Biochemist: The starting design is an antibody Fv against Sm protein B from Microsporidia. How does it sit?

Target: MGSNLTKYIDYRVKVRMRDGRWMEGTMLAVDEDVNVVLDDCEEFRKAKRSRESRRRVLGLVVVRGDFVVDVEIVSKPDS

Starting design: VH: QVQLVQSGAEVKKPGASVKVSCKASGYTFTDYIIHWVRQAPGQGLEWMGRINPEFGVTKYAPRLQDRVTMTRDTSTSTVYMELSSLRSEDTAVYYCARAEFLSFDYWGQGTTVTVSS VL: DVVMTQSPLSLPVTLGQPASISCKSSQSISLLNLDEILNWFQQRPGQSPRRLIYETSKRASGVPDRFSGSGSGTDFTLKISRVEAEDVGVYYCMQLVYHLFTFGQGTRLEIK

Predicted starting complex, target first:
Amino acid sequence: MGSNLTKYIDYRVKVRMRDGRWMEGTMLAVDEDVNVVLDDCEEFRKAKRSRESRRRVLGLVVVRGDFVVDVEIVSKPDS
Amino acid sequence: QVQLVQSGAEVKKPGASVKVSCKASGYTFTDYIIHWVRQAPGQGLEWMGRINPEFGVTKYAPRLQDRVTMTRDTSTSTVYMELSSLRSEDTAVYYCARAEFLSFDYWGQGTTVTVSS
Amino acid sequence: DVVMTQSPLSLPVTLGQPASISCKSSQSISLLNLDEILNWFQQRPGQSPRRLIYETSKRASGVPDRFSGSGSGTDFTLKISRVEAEDVGVYYCMQLVYHLFTFGQGTRLEIK
Repeated sequence: MGSNLTKYIDYRVKVRMRDGRWMEGTMLAVDEDVNVVLDDCEEFRKAKRSRESRRRVLGLVVVRGDFVVDVEIVSKPDS
Repeated sequence: QVQLVQSGAEVKKPGASVKVSCKASGYTFTDYIIHWVRQAPGQGLEWMGRINPEFGVTKYAPRLQDRVTMTRDTSTSTVYMELSSLRSEDTAVYYCARAEFLSFDYWGQGTTVTVSS
Repeated sequence: DVVMTQSPLSLPVTLGQPASISCKSSQSISLLNLDEILNWFQQRPGQSPRRLIYETSKRASGVPDRFSGSGSGTDFTLKISRVEAEDVGVYYCMQLVYHLFTFGQGTRLEIK
């Protein structure tokens, strides 16, 4: 990553993965290999025969860094 | 080397507040989350909460949420934990600890807070 | 509520003998790829805690190789292959459980 992701802990993020899925959740932890812990996590993927992405509520998730394509900052926590 | 140096022991009366400091050195202060953990006499460790020093974002244990406030001063590389409306059960050693992913890799020396009438 | 339960709570051990400490969660905390992330801390008498094991089985810097960690799912173990006098203290497991960092109650290791 071009920047230190640790400064965005507790932000809502979008994590895109190498298999075409993406996840949105509150980032609770991240390490230098971009292993990411997401709270309140929802998983999304393109369905083969439907018009929209499929959504699945997962709760607390770790995404391994070797599966991560990128991490986007979605929103700030409460101020 | 990484160090977390805490402020000295405190004696307080019930109903007062206490503010404990934790000064970080040996690393880039804003790159790591700081947690607070306390230990009542003869008891185990209780997680109190954490602060993200870059933006001051906090998360607190629900049992303490109404009484605990964590802040930081980036110019002095120091975090603070304030616990208000003190009770005798708040008598404990209070530790700061540096986060490393889902672990704590360095701990402060502890600050004894005694709450007695 | 989800708790981290350690057993035994008191562990008298003869010098040079092995020791084993169990840590169990009352519910599965296995989220996608989380079952390998448990911590062990050692607190010697009168000292602050120090990290022994992170990510279930990785030893922290300066920790002797007689300490090892293992486990998955809800069941985790810390082993000391040969207990030495300096190992006296209280051992705590810790994990992220339902969005909170949660410690076991501690296991007091004593030389008998």

Structural biologist: The structures and binding changes here are all computed, with none confirmed by measurement. Numbering runs sequentially along each chain. Heavy-chain CDR-H2 meets target residues Lys7 to Tyr11, including a salt bridge from heavy-chain Arg50 to target Asp10. Heavy-chain Phe101 lies across the target's strands, while light-chain Leu32 pairs backbone to backbone with target Val62.

Biochemist: Should light-chain Leu31→Asn be considered a gain-of-binding edit?

Structural biologist: No, it is predicted to be neutral. This CDR-L1 leucine only grazes target Leu60 and Val61, whereas asparagine hydrogen-bonds to the backbone of target Leu58. That bond may just repay the cost of shedding water. The starting design stays.

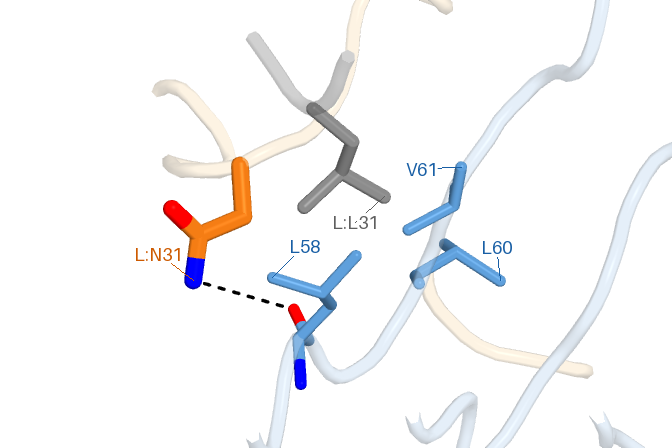
Light-chain Leu31→Asn, with the old side chain gray, the new one orange, and target Leu58, Leu60 and Val61 blue. Here and below, any dashes link polar atoms that lie close in one sampled model; the text counts only contacts that most of the models share.

Biochemist: Do heavy-chain Tyr32→Ser and Phe101→Ile, with light-chain Leu32→Asp, leave binding intact?

Structural biologist: No, predicted binding is badly impaired, with no reliable pose. Heavy-chain Tyr32 has no steady contact to lose, but heavy-chain Phe101 and light-chain Leu32 both engage the target. They are the likelier culprits, though this trial cannot separate them.

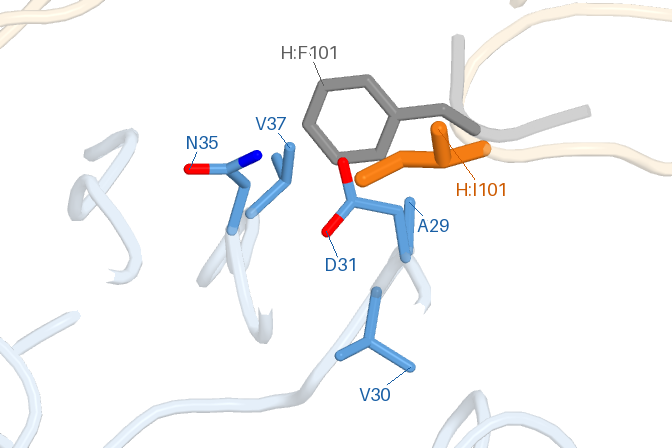
Heavy-chain Phe101→Ile beside target Ala29, Val30, Asp31, Asn35 and Val37.

Biochemist: Is the variant with heavy-chain Asp31→Thr, Val57→Phe and Leu102→Phe predicted to bind more strongly?

Structural biologist: No, it is predicted to bind far more weakly, and its placement is uncertain. Originally, heavy-chain Asp31 brushes target Thr6, heavy-chain Val57 rests on target Pro77, and heavy-chain Leu102 meets target Ala29 and Val37. Two bulky rings may crowd those sites.

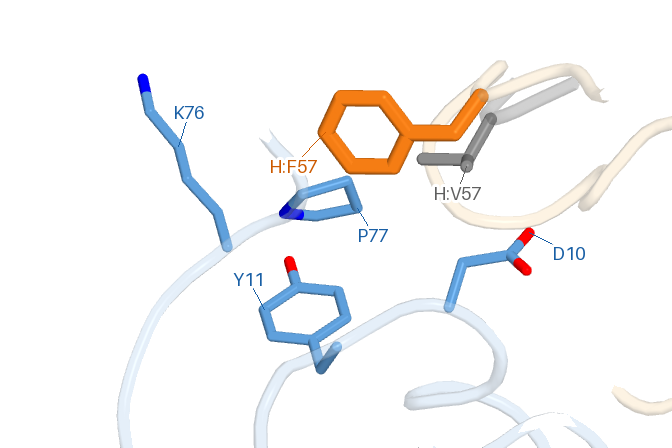
Heavy-chain Val57→Phe near target Asp10, Tyr11, Lys76 and Pro77.

Biochemist: What is the impact of heavy-chain Tyr32→Arg and Ile33→Glu with light-chain Leu34→Asp?

Structural biologist: Computed binding strength falls steeply, leaving no trustworthy pose. Heavy-chain Ile33 normally sits against target Ile9, and light-chain Leu34 against target Val62. Carboxylates probably suit those hydrophobic partners poorly.

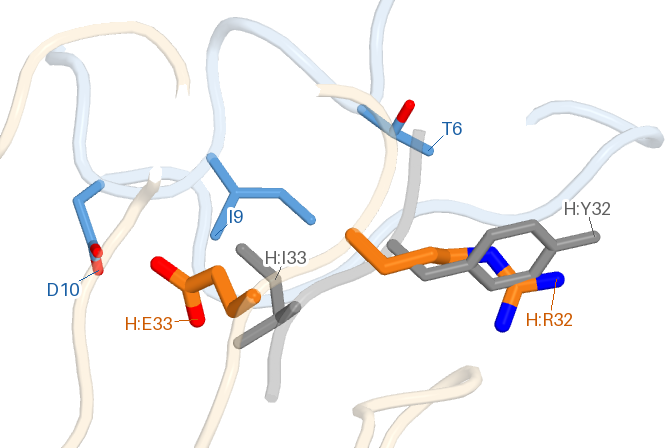
Heavy-chain Ile33→Glu and Tyr32→Arg near target Thr6, Ile9 and Asp10.

Biochemist: If the binder carried only heavy-chain Phe101→Ile, would binding get stronger?

Structural biologist: No, it would be expected to weaken greatly, with no clear docking. This CDR-H3 ring covers target Ala29, Val30, Asp31, Asn35 and Val37. Isoleucine is also hydrophobic, so the patch seems to need the ring's breadth and flatness.

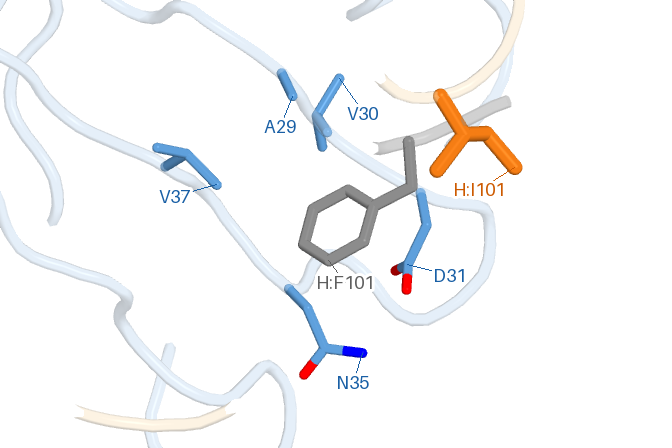
Heavy-chain Phe101→Ile against target Ala29, Val30, Asp31, Asn35 and Val37.

Biochemist: Give me a call on heavy-chain Asn52→Asp: keep, cut, or indifferent?

Structural biologist: Cut; modelled binding is far worse and the pose unresolved. The asparagine hydrogen-bonds to the backbone of target Lys7 and Ile9. Aspartate keeps the shape but loses the donor group and brings negative charge near target Asp10, either of which could hurt.

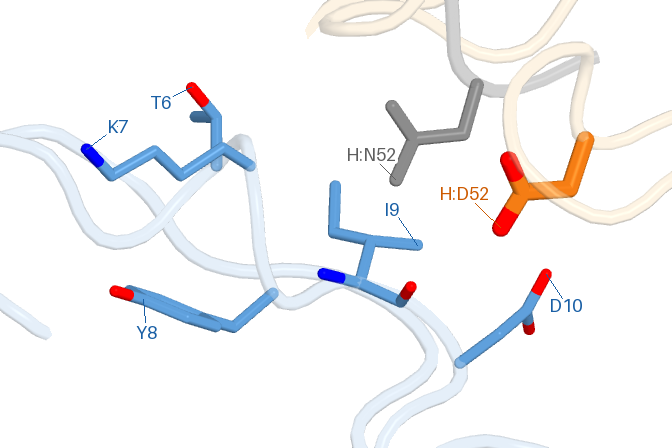
Heavy-chain Asn52→Asp beside target Thr6 through Asp10.

Biochemist: Do heavy-chain Asn52→Ile and light-chain Leu32→Phe and His99→Tyr make a gain-of-binding variant?

Structural biologist: No, a large loss is predicted, without a dependable pose. Isoleucine cannot reproduce the asparagine's side-chain hydrogen bonds. The light-chain edits, one at the pairing with target Val62 and one at a faint contact with target Asp39, may also contribute.

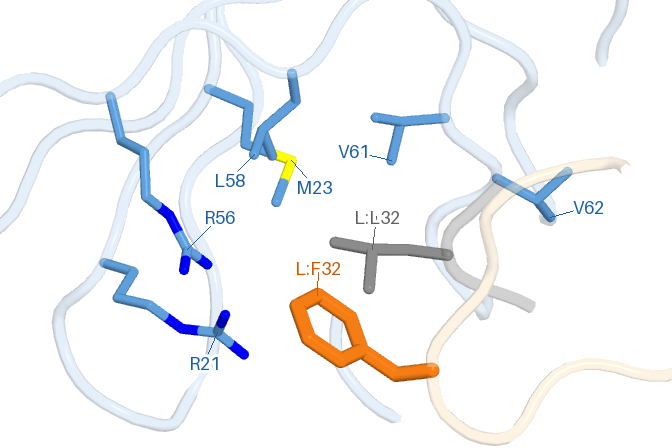
Light-chain Leu32→Phe, laid onto the earlier pose, near target Met23, Leu58, Val61 and Val62.

Biochemist: Does heavy-chain Asn52→Trp leave binding intact?

Structural biologist: No, it severely impairs predicted binding, and no convincing arrangement emerges. The large indole probably cannot fit where the small amide reaches the backbone of target Lys7 and Ile9.

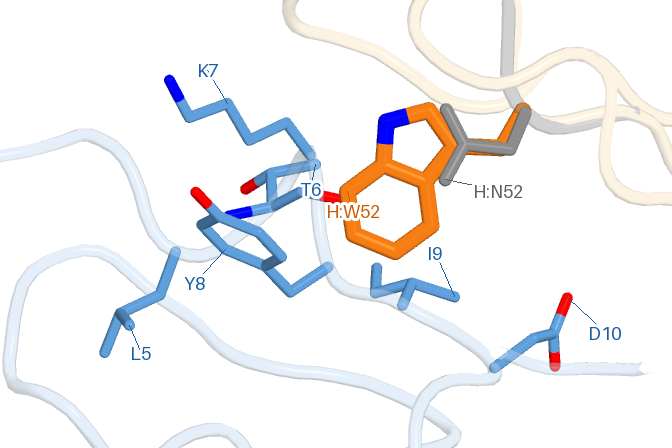
Heavy-chain Asn52→Trp, laid onto the earlier pose, beside target Leu5 through Asp10.

Biochemist: Is heavy-chain Phe55→Asn predicted to strengthen binding?

Structural biologist: Yes, predicted binding is much stronger, making this the best design so far. Phenylalanine lies against target Lys7, Tyr8 and Tyr11; asparagine instead hydrogen-bonds to the backbone of target Ile9. Heavy-chain Asn52 trades its bond to target Lys7 for one to Asp10, and heavy-chain Arg50 loses its bond to the backbone of target Leu28. A small polar residue seems to suit this exposed backbone better.

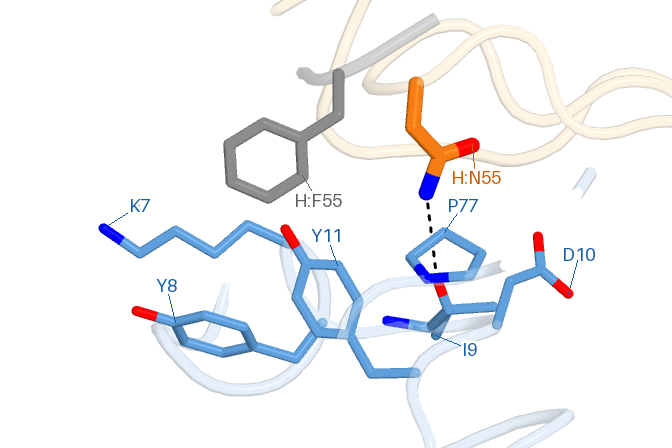
Heavy-chain Phe55→Asn beside target Lys7 through Tyr11 and Pro77.

Biochemist: On that new design, what is the impact of light-chain Leu32→Ser?

Structural biologist: Predicted binding strength drops sharply. Here the leucine only skims target Val62, and serine skims target Val61 and Val62, which explains little. Light-chain Asn33 loses its packing against target Arg64, so the loop may be loosening.

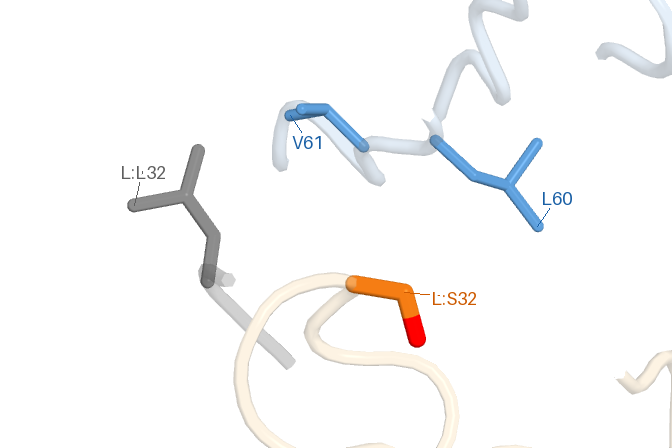
Light-chain Leu32→Ser near target Leu60 and Val61, with the old binder laid onto the new pose.

Biochemist: If the binder carried light-chain His99→Ala, would binding get stronger?

Structural biologist: No, it is predicted to weaken. This CDR-L3 histidine now hydrogen-bonds to target Asp39. Alanine only brushes target Leu28 and Asp39, and the missing bond plausibly explains the loss.

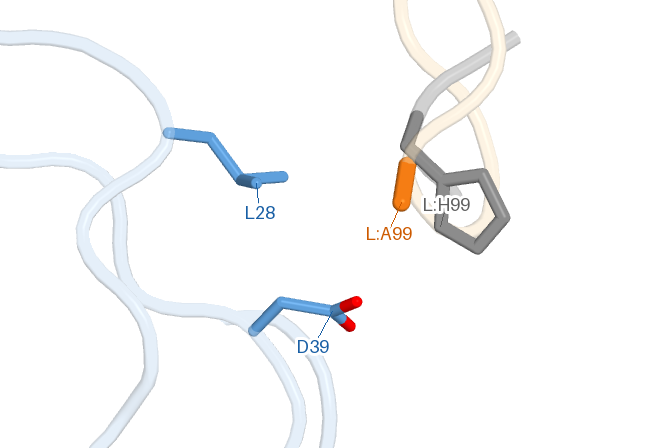
Light-chain His99→Ala near target Leu28 and Asp39.

Biochemist: Keep, cut, or indifferent on heavy-chain Asn52→Asp and Phe101→Pro with light-chain Leu31→Val?

Structural biologist: Cut; computed binding worsens greatly, with no credible pose. The heavy-chain edits remove the amide bonded to target Ile9 and Asp10 and the ring covering the strands. The light-chain edit shortens a side chain resting on target Leu60. Their individual shares are unknown.

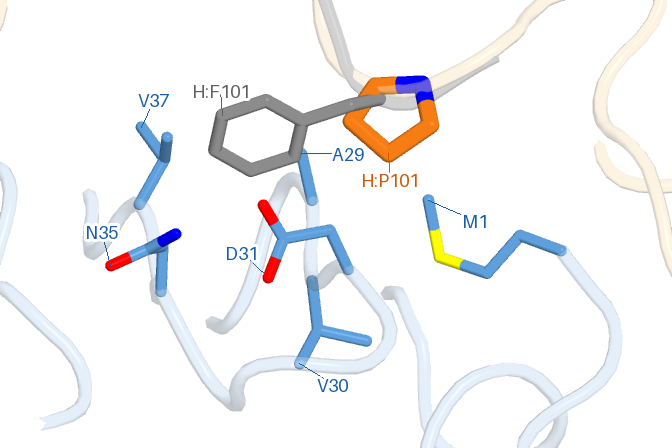
Heavy-chain Phe101→Pro, laid onto the earlier pose, near target Ala29 through Asp31, Asn35 and Val37.

Biochemist: Should light-chain Ile37→Tyr be considered a gain-of-binding edit?

Structural biologist: Yes, it gains predicted binding and joins the best design so far. Isoleucine makes no lasting contact, while tyrosine reaches target Val62 and hydrogen-bonds to target Arg64. Light-chain Asn33 also gains a bond to the backbone of target Val62. A long ring with a polar tip seems to suit this mixed surface.

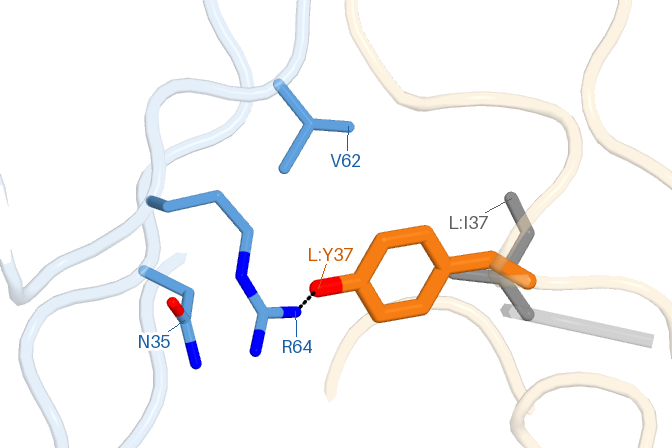
Light-chain Ile37→Tyr near target Asn35, Val62 and Arg64.

Biochemist: Do heavy-chain Asn55→Val, Val57→Arg and Phe101→Arg leave binding intact?

Structural biologist: No, modelled binding is far poorer, and the binder cannot be placed reliably. Valine lacks the amide that bonds to target Ile9. One arginine replaces compact packing against target Asp10 and Pro77, and the other puts charge on the partly hydrophobic strand patch. Any of these could be responsible.

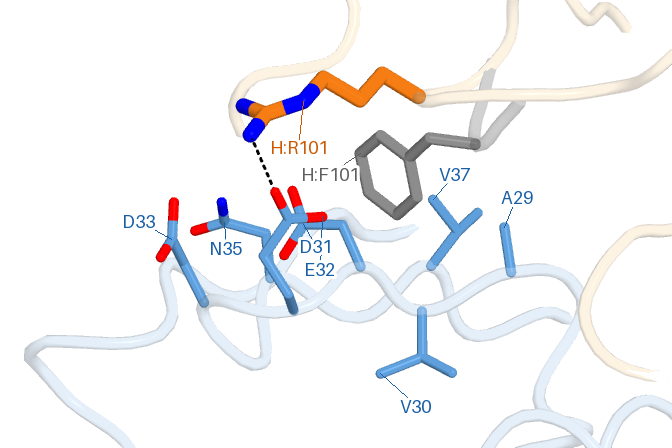
Heavy-chain Phe101→Arg near target Ala29 through Asp33, Asn35 and Val37.

Biochemist: Is the light-chain Ile29→Asp variant predicted to bind more strongly?

Structural biologist: No, the prediction is comparable, so the best design so far stands. Neither side chain steadily touches the target, which probably explains the tolerance.

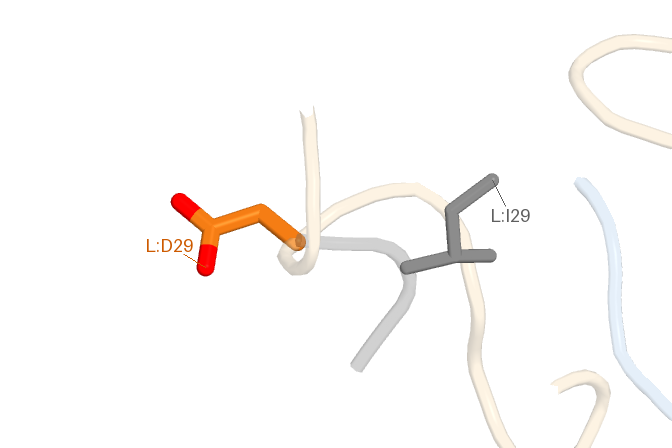
Light-chain Ile29→Asp, with no target residue close enough to draw.

Biochemist: What is the impact of combining light-chain Ile29→Asp, Leu32→Ser and Tyr98→Gln?

Structural biologist: Predicted binding strength increases, and all three are carried forward. The aspartate stays off the target, and glutamine, like tyrosine, only grazes target Leu60. Serine gives up leucine's packing against target Val61 but keeps the backbone bond to target Val62. Light-chain His99 gains packing against target Leu60.

Biochemist: Why does serine fare differently here?

Structural biologist: Perhaps light-chain Tyr37 and Asn33 now steady the loop, making leucine dispensable. That is an inference, and no single edit can take the credit.

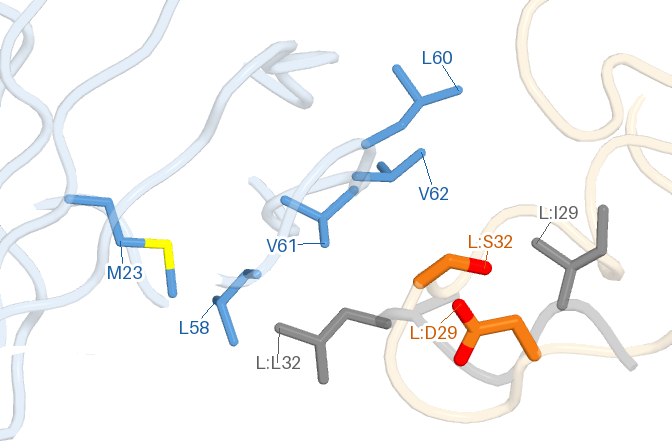
Light-chain Leu32→Ser and Ile29→Asp with target Met23, Leu58, Leu60, Val61 and Val62.

Biochemist: If the binder carried heavy-chain Arg50→Lys and Asn52→Met with light-chain Leu31→Phe, would binding get stronger?

Structural biologist: No, it is predicted to weaken greatly. Lysine keeps the salt bridge to target Asp10, and phenylalanine, like leucine, makes only glancing contact. Methionine exchanges hydrogen bonds to target Ile9 and Asp10 for packing against target Thr6 and Lys7. The pose shifts: heavy-chain Asn55 switches from target Ile9 to Lys7, and light-chain Ser32 loses its bond to target Val62. New packing elsewhere apparently cannot compensate.

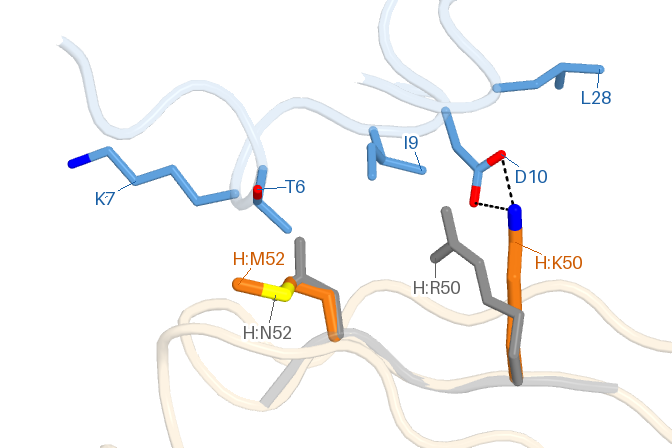
Heavy-chain Arg50→Lys and Asn52→Met near target Thr6, Lys7, Ile9, Asp10 and Leu28, with the old binder laid onto the new pose.

Biochemist: Which design ranks best overall?

Structural biologist: The one carrying heavy-chain Phe55→Asn and light-chain Ile29→Asp, Leu32→Ser, Ile37→Tyr and Tyr98→Gln. Its predicted binding is far better than the starting design's, and its interface is confidently modelled.

Final design: VH: QVQLVQSGAEVKKPGASVKVSCKASGYTFTDYIIHWVRQAPGQGLEWMGRINPENGVTKYAPRLQDRVTMTRDTSTSTVYMELSSLRSEDTAVYYCARAEFLSFDYWGQGTTVTVSS VL: DVVMTQSPLSLPVTLGQPASISCKSSQSDSLSNLDEYLNWFQQRPGQSPRRLIYETSKRASGVPDRFSGSGSGTDFTLKISRVEAEDVGVYYCMQLVQHLFTFGQGTRLEIK

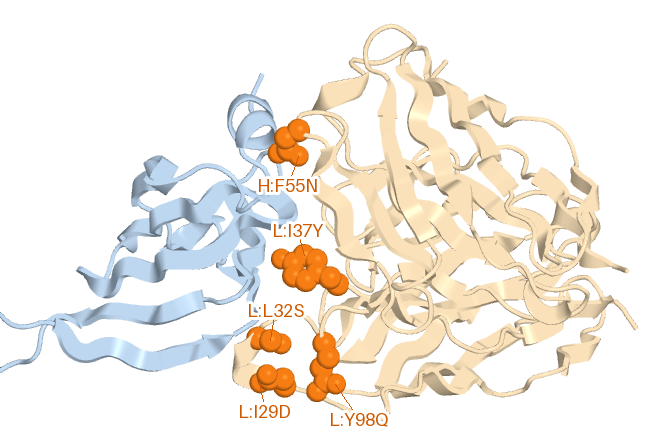
The final complex, with the target pale blue, the binder pale orange, and side chains that differ from the start as orange spheres.

Biochemist: So what does this target want from a binder?

Structural biologist: The predictions favor small neutral amides at heavy-chain 52 and 55, bonding to the backbone of target Ile9, beside a salt bridge from heavy-chain Arg50 to target Asp10. They also favor a broad aromatic ring at heavy-chain 101 across the strands.

Around target Val62, they favor backbone pairing from light-chain 32, whose best side chain depends on its neighbors, and tyrosine at light-chain 37. Light-chain 99 does better with histidine, which bonds to target Asp39, than with alanine.

They argue against replacing heavy-chain Asn52 or Phe101, since every variant doing so ranks far worse. Less certainly, because those edits come in groups, they disfavor acids at heavy-chain 33 and light-chain 34, and extra bulk at heavy-chain 57 and 102.